Nanobody design against a DUF1493 family protein

Target, a DUF1493 family protein: MSRISLATATPTTSLALVKFLHQRLGLSLSAAQGYLRRGAEGFFYSAKLFHNDHVQREQELRDILAFFNSAQVPLLIVETDPDEEWNGVAPEPLQDCTMPQEHLFNLLQAHEEGYQ

Starting nanobody, numbered sequentially along the chain: QVQLQESGGGLVQAGGSLRLSCAASGGIFGHANTAWFRQAPGKAREFAAGIRGADGSTDYEDSVKGRFTISRDNAKNTMYLQMNSLKPEDTAVYYCAAVEMFISDLSDLLRLAKYWGKGTQVTVSS

Folding the sequences together gives this model.
Amino acid sequence: MSRISLATATPTTSLALVKFLHQRLGLSLSAAQGYLRRGAEGFFYSAKLFHNDHVQREQELRDILAFFNSAQVPLLIVETDPDEEWNGVAPEPLQDCTMPQEHLFNLLQAHEEGYQ
Amino acid sequence: QVQLQESGGGLVQAGGSLRLSCAASGGIFGHANTAWFRQAPGKAREFAAGIRGADGSTDYEDSVKGRFTISRDNAKNTMYLQMNSLKPEDTAVYYCAAVEMFISDLSDLLRLAKYWGKGTQVTVSS
Repeated sequence: MSRISLATATPTTSLALVKFLHQRLGLSLSAAQGYLRRGAEGFFYSAKLFHNDHVQREQELRDILAFFNSAQVPLLIVETDPDEEWNGVAPEPLQDCTMPQEHLFNLLQAHEEGYQ
Repeated sequence: QVQLQESGGGLVQAGGSLRLSCAASGGIFGHANTAWFRQAPGKAREFAAGIRGADGSTDYEDSVKGRFTISRDNAKNTMYLQMNSLKPEDTAVYYCAAVEMFISDLSDLLRLAKYWGKGTQVTVSS
């Protein structure tokens, strides 16, 4: 079981992304804008993957991946142990904890196929 | 810079009530996820109650449901915990915690909170 945390790879000023985070995740418009402006230091999402709420979390992640891909805005995706003390700051070294967007998509797909 | 300060703790007889306050020095409560945690002597810090920033929904630990009520006044940047029908097992240091990011489970503030208060002691005598 892992914790997945998301930020943009670089500072971003997209109104479309601000509205998406507001509508899909319930962040205020100002908070969403603040996270996007901070780029890799602005984590806006964190959840335990493959937990008892996994259907809802997996759908959120798929929606986020799809929207950011269509907007051509790269995500920073950080995977940590669920009990690791993190306090909203990316773990160091980031290279050991990050994953490509395709890897997360494949992880979600494999879990869905195994869930019968 | 944001700091959280708890107040309202004290000594109370079983069956009594207390109201805790958590004041923020900055304007973060409007959309932040916020919660109360408590730590009894010799025990781990545990979730008691929380409010989601996104929709104002609340969650409670099972042992406090129906007795504790969490609320928030965003204009005052203050969160409250009304504690009724107090029992000796409610004796603990109570901490407030906050973070602005989306989190799926408010108890995860234990690991994800950016801001913590210093705590206020609640002692319930039998």

All structures and effects on binding described here come from computation rather than experiment.

Trial 1. Met101Gly, in the binder's CDR3, is predicted to weaken binding greatly. In the parent, Met101 lies against the target's Phe43, Phe44, Ser46 and Trp86, and its backbone hydrogen-bonds to Tyr35. The variant cannot be placed reliably, probably because glycine leaves this aromatic patch uncovered and loosens the loop.

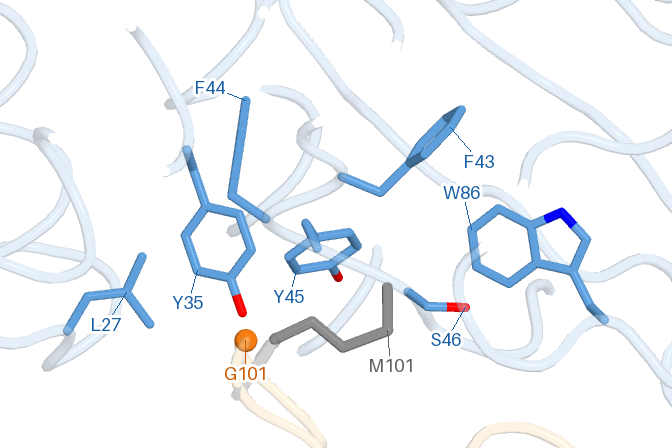
Met101Gly laid onto the parent's pose near target Tyr35, Phe43, Phe44 and Trp86, with the old side chain gray, the new one orange and target residues blue. Each close-up shows one of several predicted models, with close polar atoms joined by dashes; the discussion ignores those that don't recur across predictions.

Trial 2. His31Asn, in CDR1, ranks worse than the parent. His31 rests on Ser28 in a target loop, and with asparagine the binding position becomes uncertain. The ring may fit better than a smaller amide, though so modest a contact hardly explains the loss.

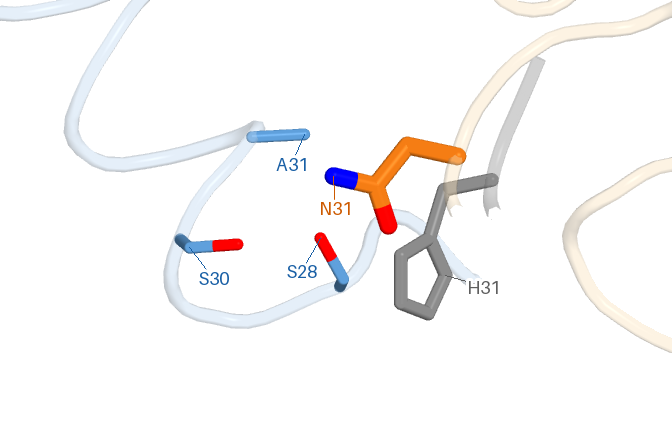
His31Asn laid onto the parent's pose, beside target Ser28, Ser30 and Ala31.

Trial 3. His31Tyr with Glu100Thr is predicted to bind much more weakly. The parent's His31 touches target Ser28, while Glu100 in CDR3 makes a backbone hydrogen bond to Tyr35. No dependable arrangement emerges for the variant, and either change could be responsible.

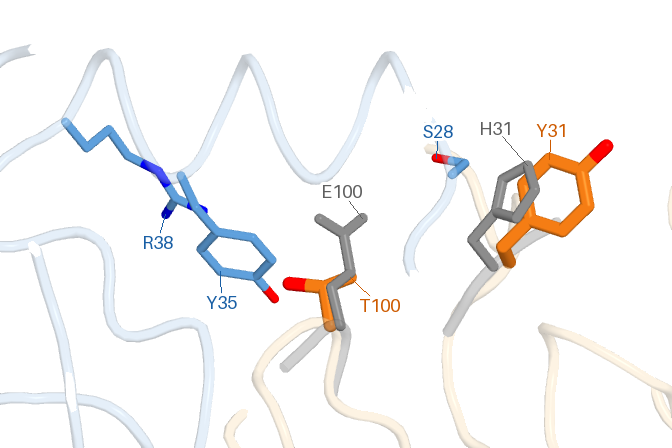
His31Tyr and Glu100Thr laid onto the parent's pose, near target Ser28, Tyr35 and Arg38.

Trial 4. Phe102His, in CDR3, is predicted to be deleterious. Phe102 sits among the target's Leu25, Tyr45 and Glu60, and its backbone pairs with Phe44 and Ser46 of a target strand. Histidine leaves the docking uncertain; its smaller, polar ring presumably suits Leu25 and Tyr45 less well.

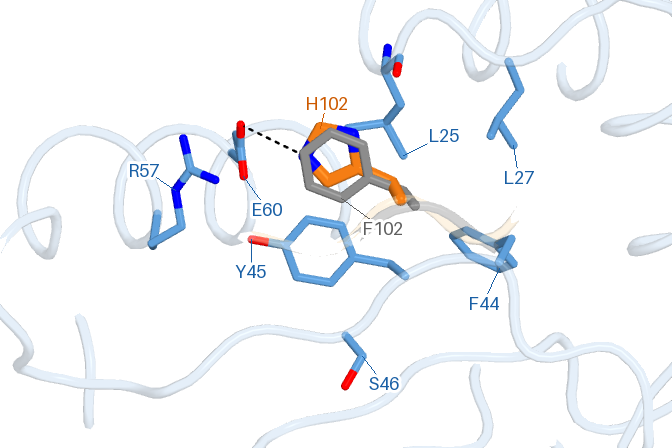
Phe102His with target Leu25, Phe44, Tyr45, Ser46 and Glu60.

Trial 5. Met101Ile ranks far worse. Methionine's fit against target Phe43, Phe44 and Trp86 gives way to an ill-defined complex. Isoleucine is also hydrophobic, so the site seems to need methionine's length or flexibility as well.

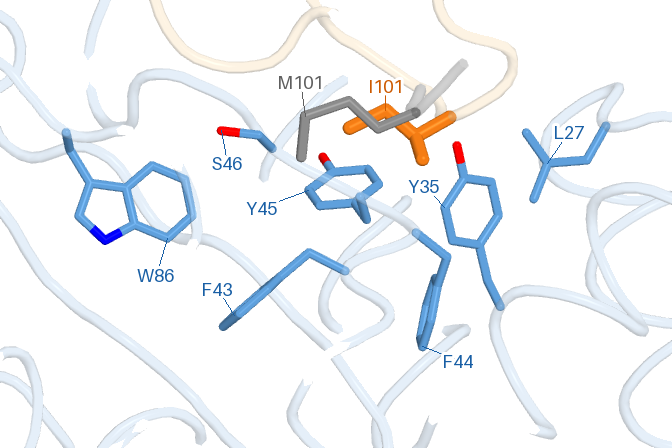
Met101Ile among target Tyr35, Phe43, Phe44 and Trp86.

Trial 6. Ser104Thr and Leu112Ser, both in CDR3, are together predicted to weaken binding sharply. In the parent, Ser104 touches target Arg57, and Leu112 lies against Arg3 and Trp86. The variant has no trustworthy placement. Crowding at 104 and lost hydrophobic surface at 112 are both plausible causes.

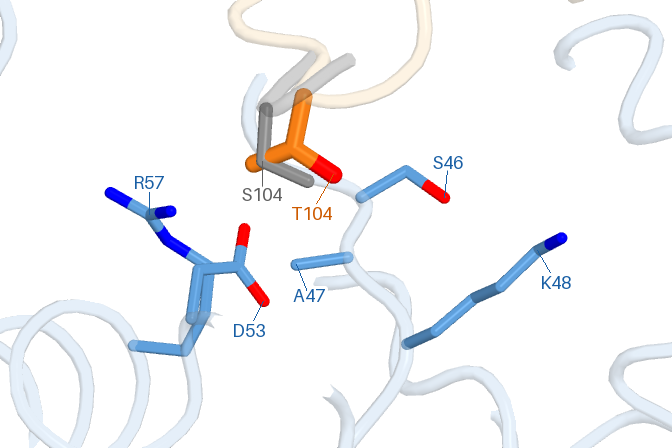
Ser104Thr near target Ser46, Ala47, Lys48 and Arg57.

Trial 7. Leu112Ile alone is predicted to bind more weakly. Leucine meets target Arg3 and Trp86, whereas the isomer yields no clear binding mode. Shape therefore appears to matter here, and branching next to the backbone may shorten the side chain's reach.

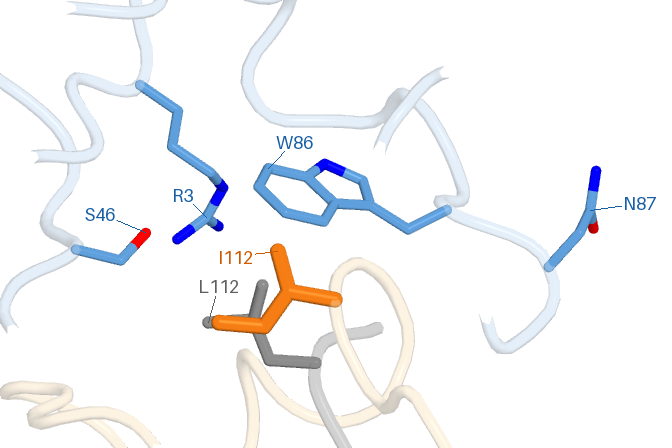
Leu112Ile beside target Arg3, Ser46 and Trp86.

Trial 8. Arg111Lys with Leu112Phe, both in CDR3, is predicted to strengthen binding, and the variant becomes the parent. Position 112 keeps target Trp86 and exchanges Arg3 for Ser46. Position 111 leaves Asp83 and puts its positive charge near Arg3, which looks unfavorable. The binder's Asp105 gains contact with Lys48 as Asp108 loses its salt bridge to that residue. The broad phenyl ring is a plausible source of the gain, but this trial does not separate the changes.

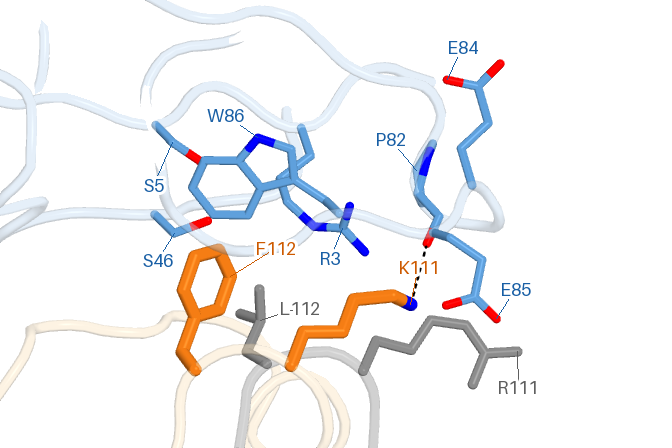
Arg111Lys and Leu112Phe with target Arg3, Ser46, Glu85 and Trp86.

Trial 9. Met101Leu with Asp108Thr is predicted to be strongly deleterious. In the new parent, Met101 contacts target Tyr35 and the stretch from Phe43 to Ser46, while Asp108 in CDR3 forms a salt bridge with Arg3. The variant's position is unresolved. It both shortens the side chain at 101 and removes a complementary charge, and either could be costly.

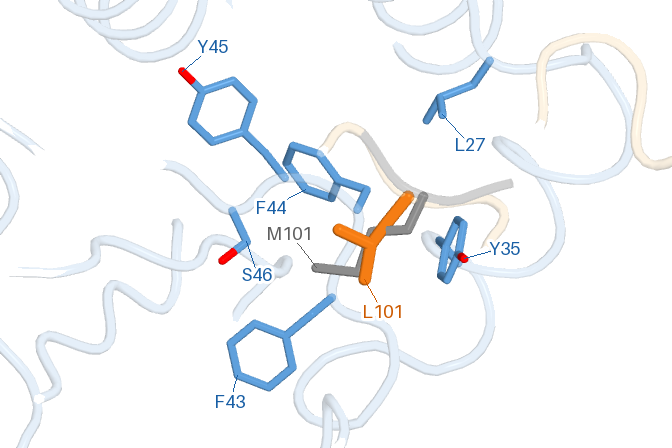
Met101Leu among target Tyr35, Phe43, Phe44 and Tyr45.

Trial 10. Phe102Gln ranks far worse. Where phenylalanine nestles against target Leu25 and Tyr45, glutamine gives no reliable complex. A flexible, polar amide is probably a poor substitute for a flat hydrophobic ring, even with Glu60 nearby.

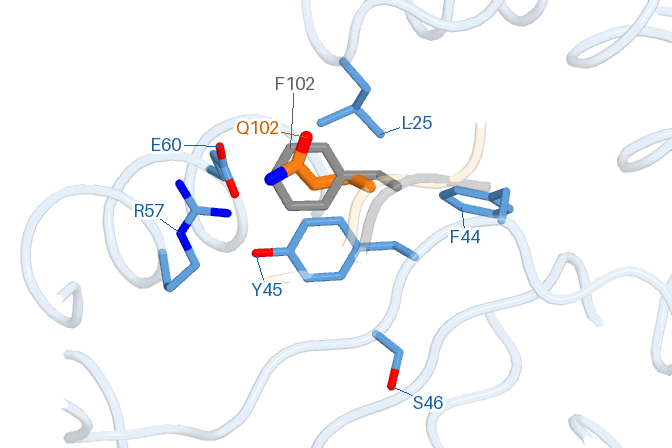
Phe102Gln with target Leu25, Tyr45, Arg57 and Glu60.

Trial 11. Phe102Leu is predicted to bind much more weakly. Leucine could in principle keep the backbone pairing with target Phe44 and Ser46, yet the docking becomes uncertain. Histidine cost less on the earlier parent, which suggests that an aromatic shape matters beside Tyr45 and hydrophobicity alone is insufficient.

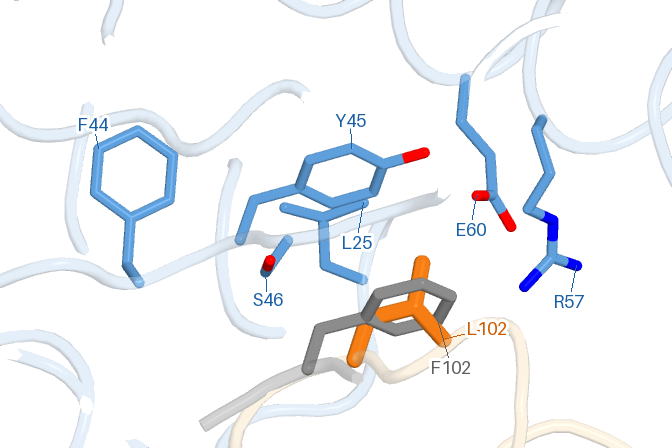
Phe102Leu with target Leu25, Phe44, Tyr45 and Ser46.

Trial 12. Met101Trp is predicted to weaken binding severely. Methionine fits between target Tyr35 and the Phe43 to Ser46 stretch, but the tryptophan variant cannot be positioned with any assurance. With smaller, branched and now bulkier replacements all losing, the space seems to suit a long, slender chain.

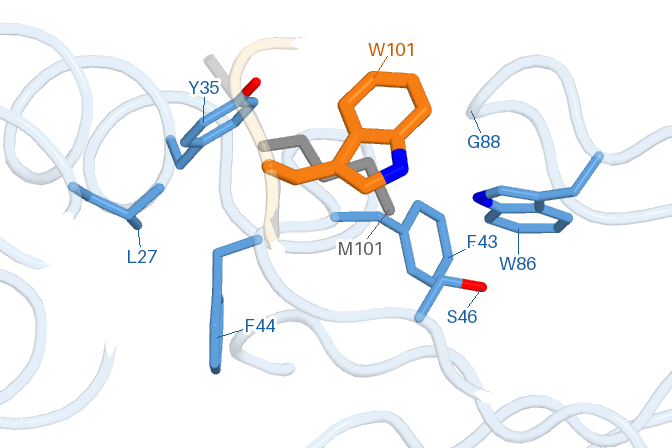
Met101Trp among target Tyr35, Phe43, Phe44 and Trp86.

Trial 13. Ser104Arg ranks far worse. In this parent, Ser104 pairs its backbone with target Ser46, hydrogen-bonds to the backbone of Lys48, and touches Ala47 and Arg57. Arginine leaves the complex poorly defined. It is probably too large to sit so close to the strand, and it brings positive charge toward Lys48 and Arg57.

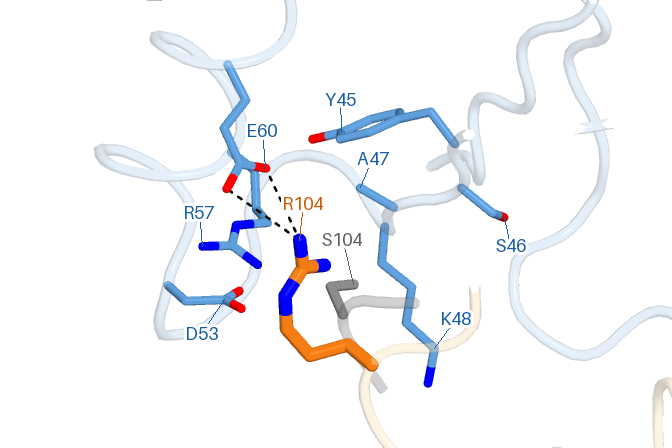
Ser104Arg near target Ser46, Ala47, Lys48 and Arg57.

Trial 14. Lys114Asp, in CDR3, is predicted to bind more tightly and is carried forward. Lys114 has no consistent partner in the parent, and in the starting design it lay near the like-charged target Arg38. Aspartate forms a salt bridge with Arg38 and a hydrogen bond to Tyr35, and the binder's Glu100 regains its backbone hydrogen bond to Tyr35. The reversed charge appears to complement this target helix.

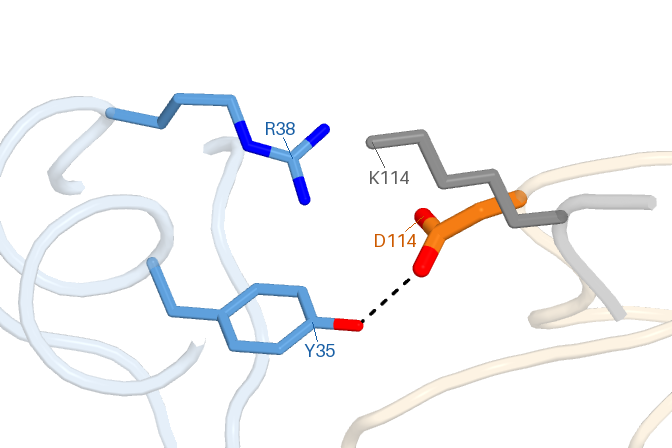
Lys114Asp facing target Tyr35 and Arg38.

Trial 15. Lys111Trp with Asp114Val is predicted to be deleterious. Lys111 lies on target Trp86 and Leu94 in this parent, and tryptophan touches Glu85 and Trp86 instead. Valine gives up the bonds to Tyr35 and Arg38. The binder also loses Glu100's bond to Tyr35 and Phe112's contact with Phe43, although His31 gains a hydrogen bond to the Gly26 backbone and Ser104 touches Arg57. Losing aspartate is a likely cause, but tryptophan's share is unknown.

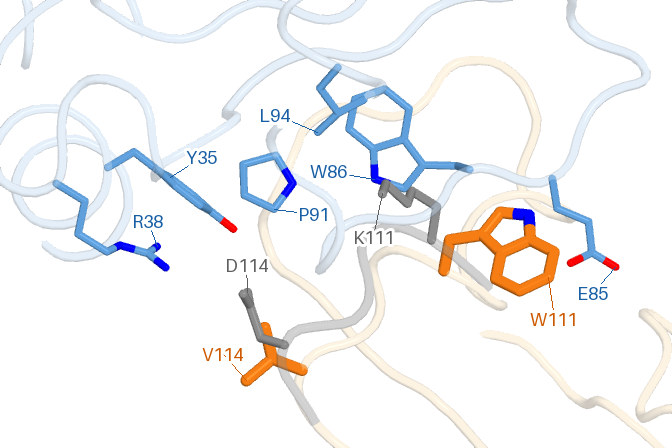
Lys111Trp and Asp114Val with target Tyr35, Arg38, Glu85, Trp86 and Leu94.

Trial 16. Lys111Arg, which restores the starting residue, is predicted to be beneficial and gives the next parent. Arginine keeps lysine's contacts with target Trp86 and Leu94 and adds Pro91. The charge is the same, so the gain probably comes from its longer reach and flat guanidinium group lying along this loop.

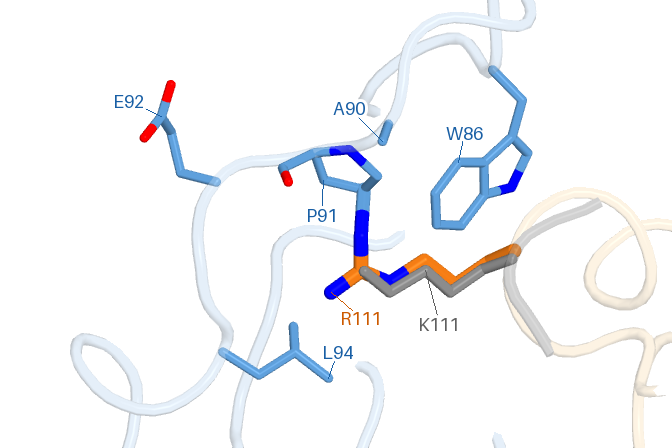
Lys111Arg with target Trp86, Pro91 and Leu94.

Trial 17. Phe112Leu, also a return to the starting residue, is predicted to weaken binding greatly. Phenylalanine lies against target Phe43 and Ser46, whereas leucine shifts to Trp86 and Asn87. The binder's Arg111 picks up Asn87, but Glu100 loses its bond to Tyr35 and Asp108 no longer rests against Arg3. The ring seems to hold CDR3 in place, which supports crediting Leu112Phe in trial 8.

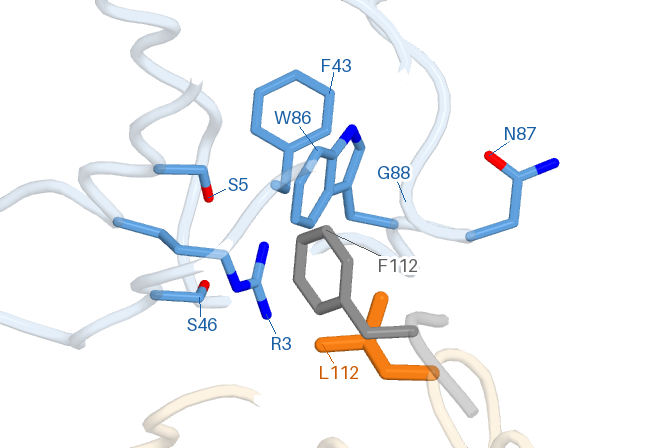
Phe112Leu with target Phe43, Ser46, Trp86 and Asn87.

The best design is the one from trial 16. It differs from the start by Leu112Phe and Lys114Asp, ranks far better, and has a confidently modelled interface.

Final nanobody: QVQLQESGGGLVQAGGSLRLSCAASGGIFGHANTAWFRQAPGKAREFAAGIRGADGSTDYEDSVKGRFTISRDNAKNTMYLQMNSLKPEDTAVYYCAAVEMFISDLSDLLRFADYWGKGTQVTVSS

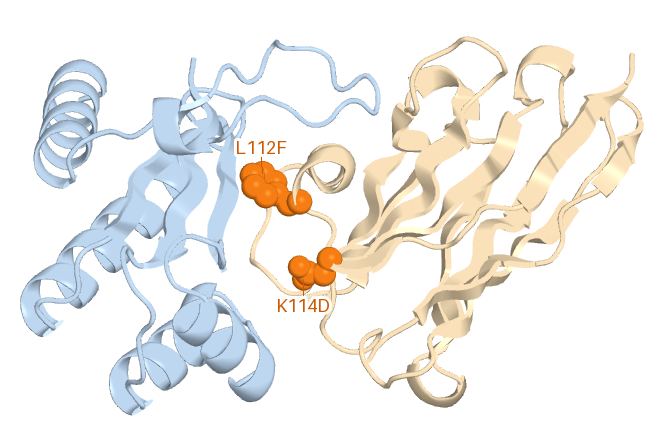
The whole final complex, with the target pale blue, the binder pale orange and the side chains that differ from the start as orange spheres.

The predictions favor a binder whose CDR3 pairs, through the backbone at 102 and 104, with the target strand at Phe44 to Ser46. Around that pairing they favor slender methionine at 101 against Tyr35 and Phe43, phenylalanine at 102 against Leu25 and Tyr45, small serine at 104, and phenylalanine at 112 against Phe43 and Ser46.

At the edges, they favor arginine at 111 along the target's Trp86, Pro91 and Leu94, histidine at 31 beside Ser28, and aspartate at 114. In the final model Asp114 keeps its hydrogen bond to Tyr35 but not its salt bridge to Arg38, so that bridge is less certain. The binder's Asp105 and Asp108 form salt bridges with Lys48 and Arg3, and Glu100 contacts Ala31 and Tyr35, although none was changed on its own.

The predictions disfavor shorter, branched or bulky side chains at 101, polar or aliphatic ones at 102, aliphatic ones at 112, and positive charge at 104 or 114, where the target presents basic residues of its own.